The target is a STAS domain-containing protein from Streptacidiphilus.

Target sequence: MVFSIARDACAIVVVTVHGPLTVDNRPVLCRAVDDELRLHAARVVVDFGDGELGPVDVSTALRIERMCRGRATACALVTGDRDRLRQALADNAADGYGPVIATNLAAALAPARAAGLPPT

Starting nanobody, numbered sequentially: QVQLVESGGGLVQAGDSLRLSCAASGRTSGTSVAGWFRQALGKEREFVAVIFLESGVAYYTDSVKGRFTISRDNAKNTVYLQMNSLKPEDTAVYYCARASKVLFWGDPPTIEADYWGQGTQVTVSS

Modelled complex:
């Protein structure tokens, strides 16, 4: 129990994961993100914090990135375990490009000009 | 620096409808989520509904799903709670609240409010 969601006036959605995701709460998170994407989120940021990523955390990051990609919505992931997440994304991505991966939320949000990113 | 004023409460009979309003004034940037809570006599304040003001995505406690609708008019800086098919169990002081995020700690979700209104009484007689 486990996550929070914020959406600001610029339609930037920040999902903060406060404890390890489980098979029981991952669908709730993914549905909540899908709701925001259907209502035209401009960017989704998922903040896993500094802890080690569990397998459900990694699979959730992969699912959210795929959902964002399918709607041409920018995706950023925040984790202290960058190498783990980068490797999992590389193993599952066909095009070699992935979301921004940052070590803290401020860094994921720092490109203020990113609000004007092309819709790809 | 945000002030919230509720209105629309009153005494009604079971099965009736009421519409509550919550007008916000002051600097509302940073409070992108609005919600309603209620507190019945002798009970703790409980979550009723929440809405993301920008998107309109909303969440409800189970006991009001299908009967209550949260909505907003961003031009008027006002949030509404339409309460249909009212029951005596809905009797409470209703508070509006503003926050920056929705918390999925359990079911239903909730908010940690940055600002509260003063409340409006809703009394539903049988």

All structures and binding outcomes here are computed predictions, not measurements.

## Trial 1: Ser100 and Leu103

The binder takes two CDR3 swaps, Ser100→Met and Leu103→Ile, and its predicted grip loosens sharply. Originally, Ser100 only grazes the target's Ala6, and Leu103 the target's Phe3 and Ser4. The variant cannot be placed reliably, and such light contacts don't explain why.

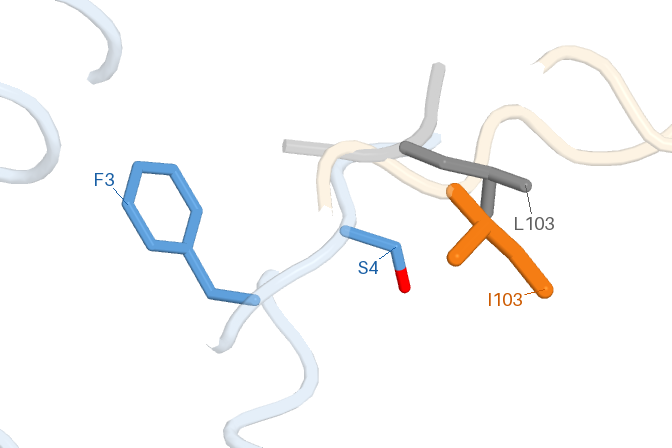
Leu103→Ile is laid onto the earlier pose, with the old side chain gray, the new one orange, and target Phe3 and Ser4 blue. The close-ups each come from a single predicted structure, whose polar contacts are dashed; the text counts only contacts that most of the models share.

## Trial 2: Ser32 and Val102

With Ser32→Tyr and Val102→Ser, modelled affinity is far below the starting design's. Ser32, in CDR1, hydrogen-bonds to the backbone of target Arg7, while Val102 pairs backbone to backbone with target Ile5. Tyrosine may be too large, or serine may support strand pairing less well, but no trustworthy complex emerges to tell us.

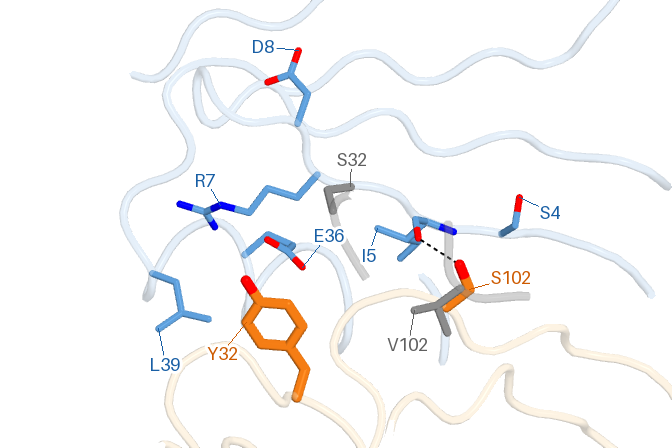
Ser32→Tyr and Val102→Ser appear with target Ser4, Ile5, Arg7 and Asp8.

## Trial 3: Lys101 and Trp105

In the variant with Lys101→Glu and Trp105→Asp, predicted recognition of the target is far better. Where Lys101 rests on target Ala6, Glu101 keeps that contact and also packs against and hydrogen-bonds to target Ser4. Trp105 lies across target Met1, Phe3 and His18, whereas Asp105 meets target Val2. The binder's Glu54 also gains packing against target Arg7 and Asp8.

The new hydrogen bond plausibly helps, though neither swap can be credited alone. Both are carried forward.

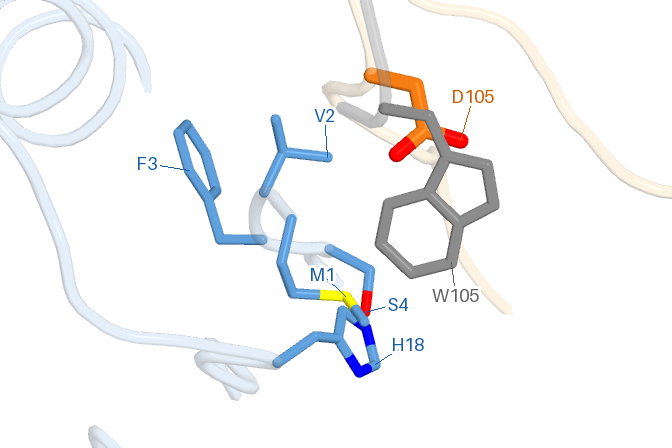
Trp105→Asp is shown with target Met1, Val2, Phe3 and His18.

## Trial 4: Ser55

The model says Ser55→Thr greatly weakens the interface relative to the best design so far. Ser55, in CDR2, sits against target Arg7 and Leu39 and hydrogen-bonds to Glu36 on the target's helix. Threonine keeps the hydroxyl yet finds no dependable fit, suggesting little room for its extra methyl.

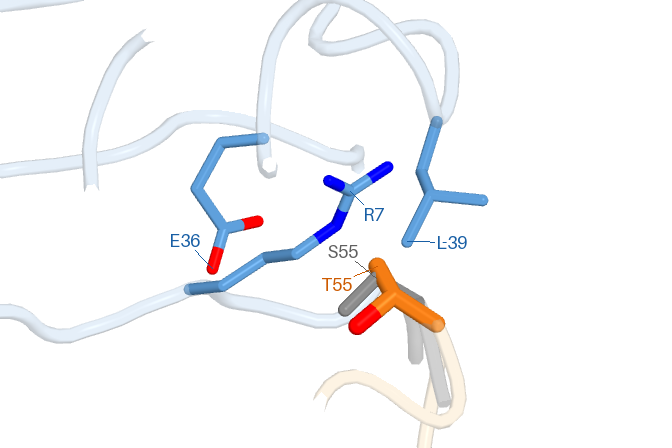
Ser55→Thr appears beside target Arg7, Glu36 and Leu39.

## Trial 5: Val57

For Val57→Tyr, expected affinity is badly compromised. The valine lies against the target's helix at Asp35, Glu36 and Leu39. The variant's placement is uncertain, but a long aromatic side chain may crowd a surface that suits a compact one.

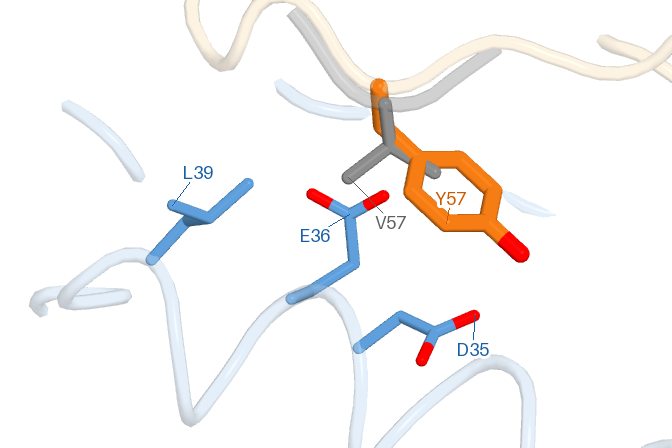
Val57→Tyr is overlaid on the earlier pose by target Asp35, Glu36 and Leu39.

## Trial 6: Glu54

Glu54→Val leaves the nanobody a much weaker predicted binder. Glu54 forms a salt bridge with target Arg7 and packs along that residue and the target's Asp8, Ala9 and Ala11. Valine has neither the charge nor the reach, which probably explains why no convincing complex forms.

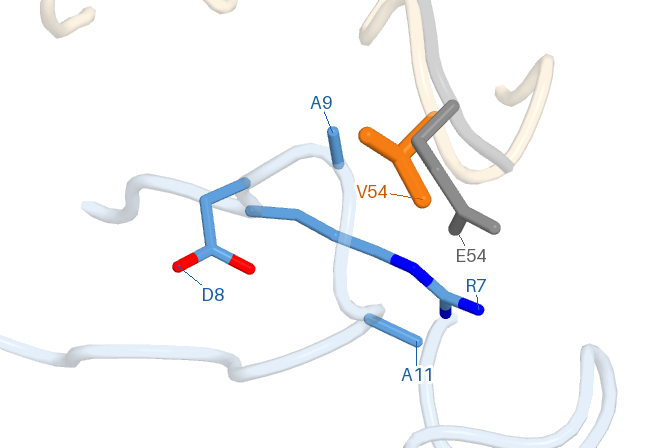
Glu54→Val is laid onto the earlier pose near target Arg7, Asp8, Ala9 and Ala11.

## Trial 7: Ser55

Altering the binder by Ser55→Arg loosens its computed grip severely. Serine's hydrogen bond to target Glu36 gives way to no settled arrangement. Arginine could in principle pair with that glutamate, but it likely brings too much bulk, along with a positive charge beside target Arg7.

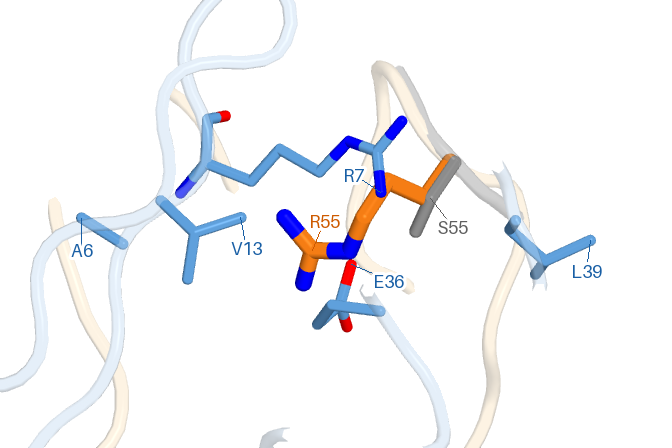
Ser55→Arg is overlaid on the earlier pose among target Arg7, Glu36 and Leu39.

## Trial 8: Asp105 and Ala113

With Asp105→Pro and Ala113→Gly, predicted affinity is far lower than that of the best design so far. Asp105 leans on target Val2, Ala113 has no lasting target contact, and the variant docks unreliably. Proline restricts a backbone and glycine frees it, so either might disturb CDR3.

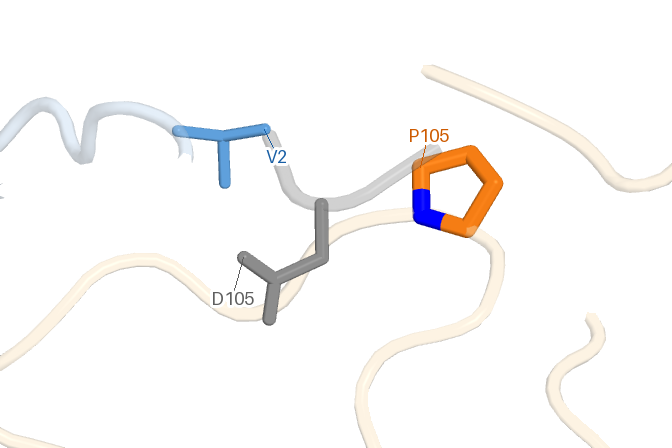
Asp105→Pro is laid onto the earlier pose beside target Val2.

## Trial 9: Phe52

In the Phe52→Asn variant, modelled recognition is much poorer. The CDR2 ring covers target Ile5, Ala6, Arg7 and Glu36, spanning strand and helix. Asparagine yields no credible placement, perhaps because this spot needs a nonpolar side chain.

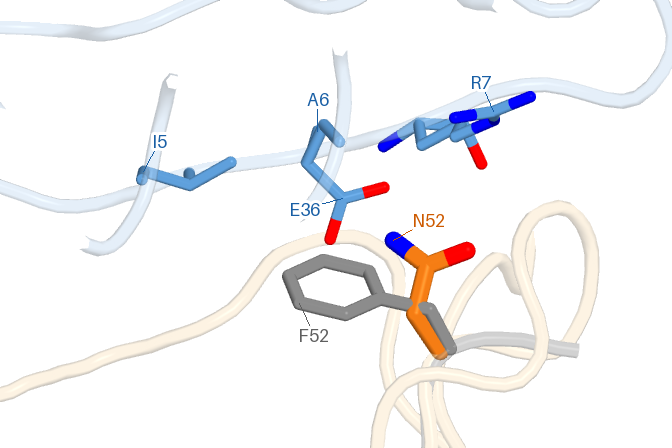
Phe52→Asn is overlaid on the earlier pose with target Ile5, Ala6, Arg7 and Glu36.

## Trial 10: Gly106 and Pro108

Together, Gly106→Asn and Pro108→Arg strengthen the modelled interface. Neither original residue touches the target steadily; afterwards Asn106 brushes target Val2 and Val28, and Arg108 still has no regular partner. Elsewhere, binder Tyr59 gains a hydrogen bond to target Asp35, while binder Phe104 loses its packing against target Ala32. The benefit may therefore be indirect, through loop shape. Both swaps join the best design so far.

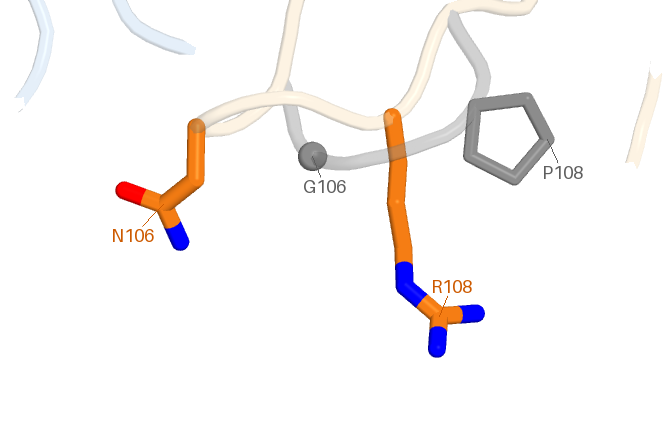
Gly106→Asn and Pro108→Arg are shown with no target residue close enough to draw.

## Trial 11: Ser32 and Ser55

For Ser32→Asn with Ser55→Ile, computed affinity is heavily compromised. The serines hydrogen-bond to the target's Arg7 backbone and Glu36, respectively, and their replacements cannot be located with confidence. Crowding at binder position 55 would fit the threonine and arginine results, though Asn32 may contribute.

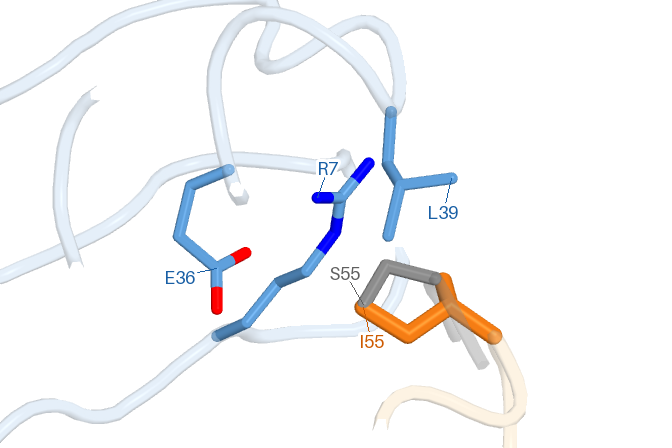
Ser55→Ile appears with target Arg7, Glu36 and Leu39.

## Trial 12: Tyr59

Tyr59→Asn is predicted to leave a far weaker binder. Tyrosine hydrogen-bonds to target Asp35, whereas the shorter asparagine makes no persistent contact. Binder Ser32 also loses its bond to the backbone of target Arg7. Binder Phe104 gains packing against target Val28, and binder Asp105 a hydrogen bond to the backbone of target Met1, but these apparently cannot make up for the tyrosine.

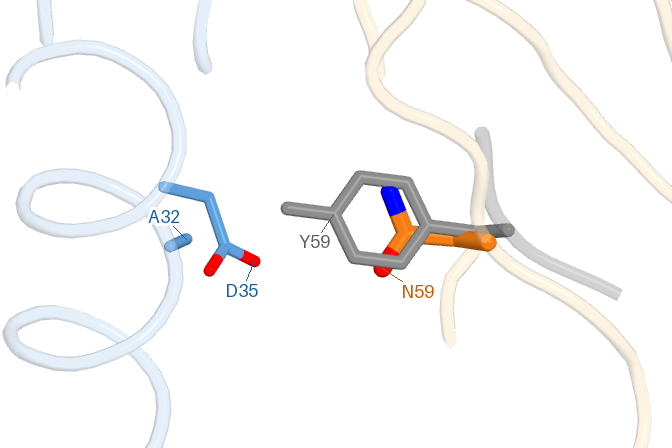
Tyr59→Asn is shown near target Ala32 and Asp35.

## Trial 13: Glu101 and Asn106

The binder receives Glu101→Asp and Asn106→Arg, and its expected grip slackens greatly. Aspartate may be too short to keep glutamate's hydrogen bond to target Ser4, or arginine too bulky where asparagine skims target Val2 and Val28. Without a dependable structure, both remain guesses.

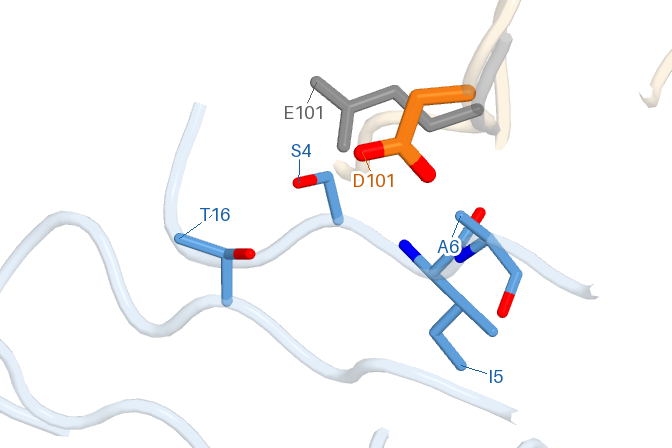
Glu101→Asp is laid onto the earlier pose by target Ser4, Ile5, Ala6 and Thr16.

## Trial 14: Tyr59 and Phe104

With Tyr59→Arg and Phe104→Leu, modelled affinity falls far below that of the best design so far. Tyr59 bonds to target Asp35; Phe104 pairs with the backbone of target Val2 and Phe3 and rests against target Phe3 and Ile5. The variant has no clear binding mode, and losing either ring could be responsible.

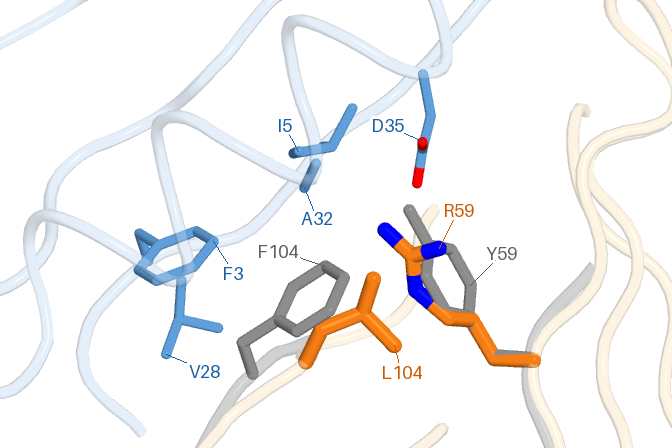
Tyr59→Arg and Phe104→Leu are overlaid on the earlier pose with target Phe3, Ile5 and Asp35.

## Trial 15: Tyr59 and Asp107

In the variant with Tyr59→Lys and Asp107→Arg, predicted recognition is far poorer. Beforehand, Tyr59 reaches target Asp35 and Asp107 sits against target Val28; afterwards no placement is secure. Offering Asp35 a positive partner again brings no net gain, although the second swap clouds the cause.

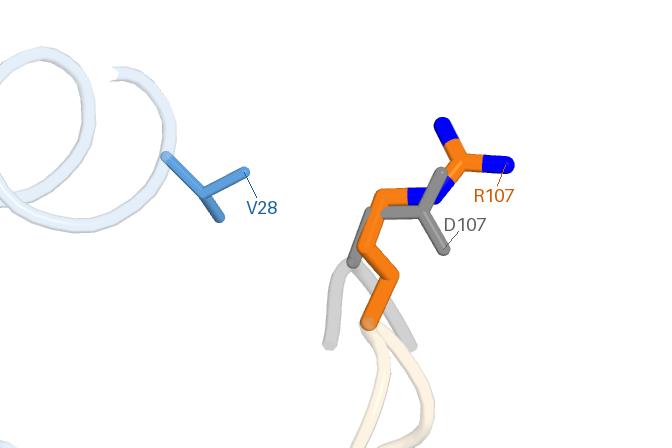
Asp107→Arg is laid onto the earlier pose beside target Val28.

## Trial 16: Ser32 and Leu103

The model says Ser32→Thr and Leu103→Ile leave the interface about as strong as before. Thr32 gives up serine's hydrogen bond and merely grazes target Arg7 and Asp8. Ile103 contacts target Met1 as leucine does, and binder Phe104 regains target Ala32. This tolerance points toward Ser100→Met as the trouble in trial 1, albeit in a different background. Neither swap is kept.

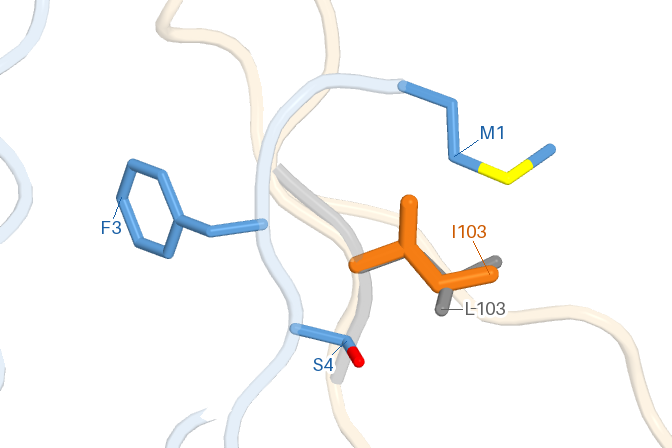
Leu103→Ile appears with target Met1, Phe3 and Ser4.

## Trial 17: Glu54 and Asn106

For Glu54→Ile with Asn106→Gly, expected affinity is severely compromised. Isoleucine, like valine, cannot form the salt bridge to target Arg7, and glycine removes the side chain near target Val2 and Val28. The complex is poorly defined; the lost charge is a likely cause, but is not isolated here.

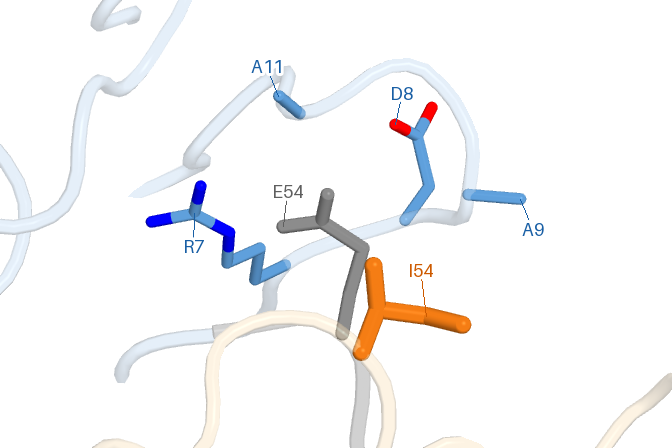
Glu54→Ile is shown with target Arg7, Asp8, Ala9 and Ala11.

## Trial 18: Phe52

Phe52→Ile makes the nanobody a stronger predicted binder, and the swap is kept. Isoleucine only lightly touches target Ile5, Arg7 and Glu36, where the ring packs closely. The binder also loses the hydrogen bonds from Ser32 to target Arg7 and from Tyr59 to target Asp35, plus Val57's contact with target Leu39.

These contacts don't explain the gain. Given the asparagine result, nonpolar character may matter more here than an aromatic ring.

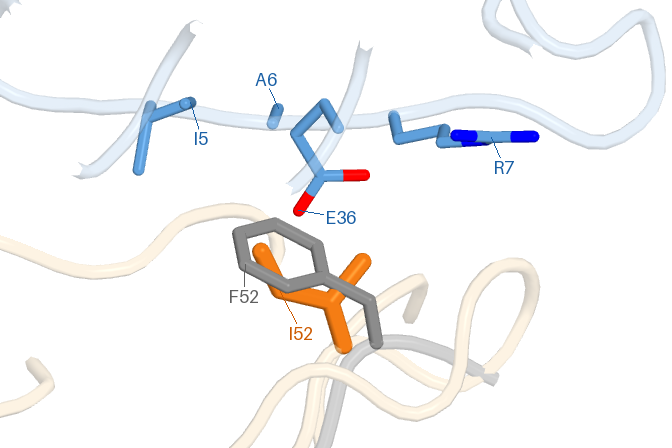
Phe52→Ile appears beside target Ile5, Ala6, Arg7 and Glu36.

## The final design and what the target wants

The overall best carries Phe52→Ile, Lys101→Glu, Trp105→Asp, Gly106→Asn and Pro108→Arg. Its interface is confidently modelled, and its predicted binding is far better than the starting design's.

Final sequence: QVQLVESGGGLVQAGDSLRLSCAASGRTSGTSVAGWFRQALGKEREFVAVIILESGVAYYTDSVKGRFTISRDNAKNTVYLQMNSLKPEDTAVYYCARASEVLFDNDRPTIEADYWGQGTQVTVSS

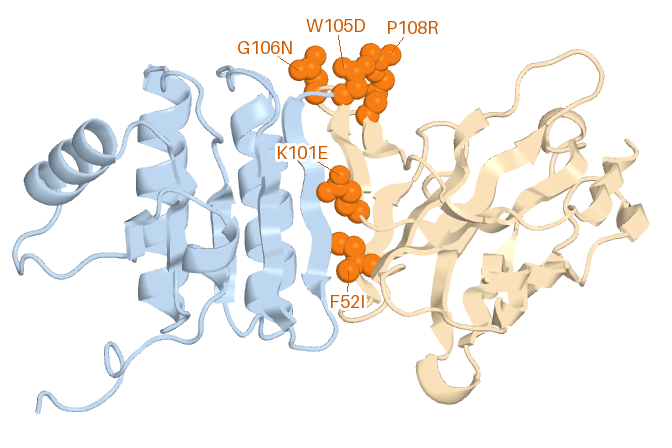
The final complex shows the target in pale blue, the binder in pale orange and the changed side chains as orange spheres.

The predictions favor a CDR3 that pairs with the target's first strand, through backbone bonds from Val102 to target Ile5 and from Phe104 to target Val2 and Phe3. Around that pairing, nonpolar Leu103 covers target Met1, and Phe104 covers target Phe3 and Val28. Polar Glu101 and Asn106 hydrogen-bond to target Ser4 and Asn25, respectively, though each arrives with a partner swap.

In CDR2, they favor acidic Glu54 against target Arg7, small Ser55 bonding to target Glu36, compact Val57 against target Asp35, and a hydrophobic residue at 52, preferably isoleucine. Binder Tyr59 is worth keeping, even though its hydrogen bond appears dispensable.

They disfavor enlarging binder positions 55 or 57, replacing Glu54 with a hydrophobic residue, and putting asparagine at 52 or 59.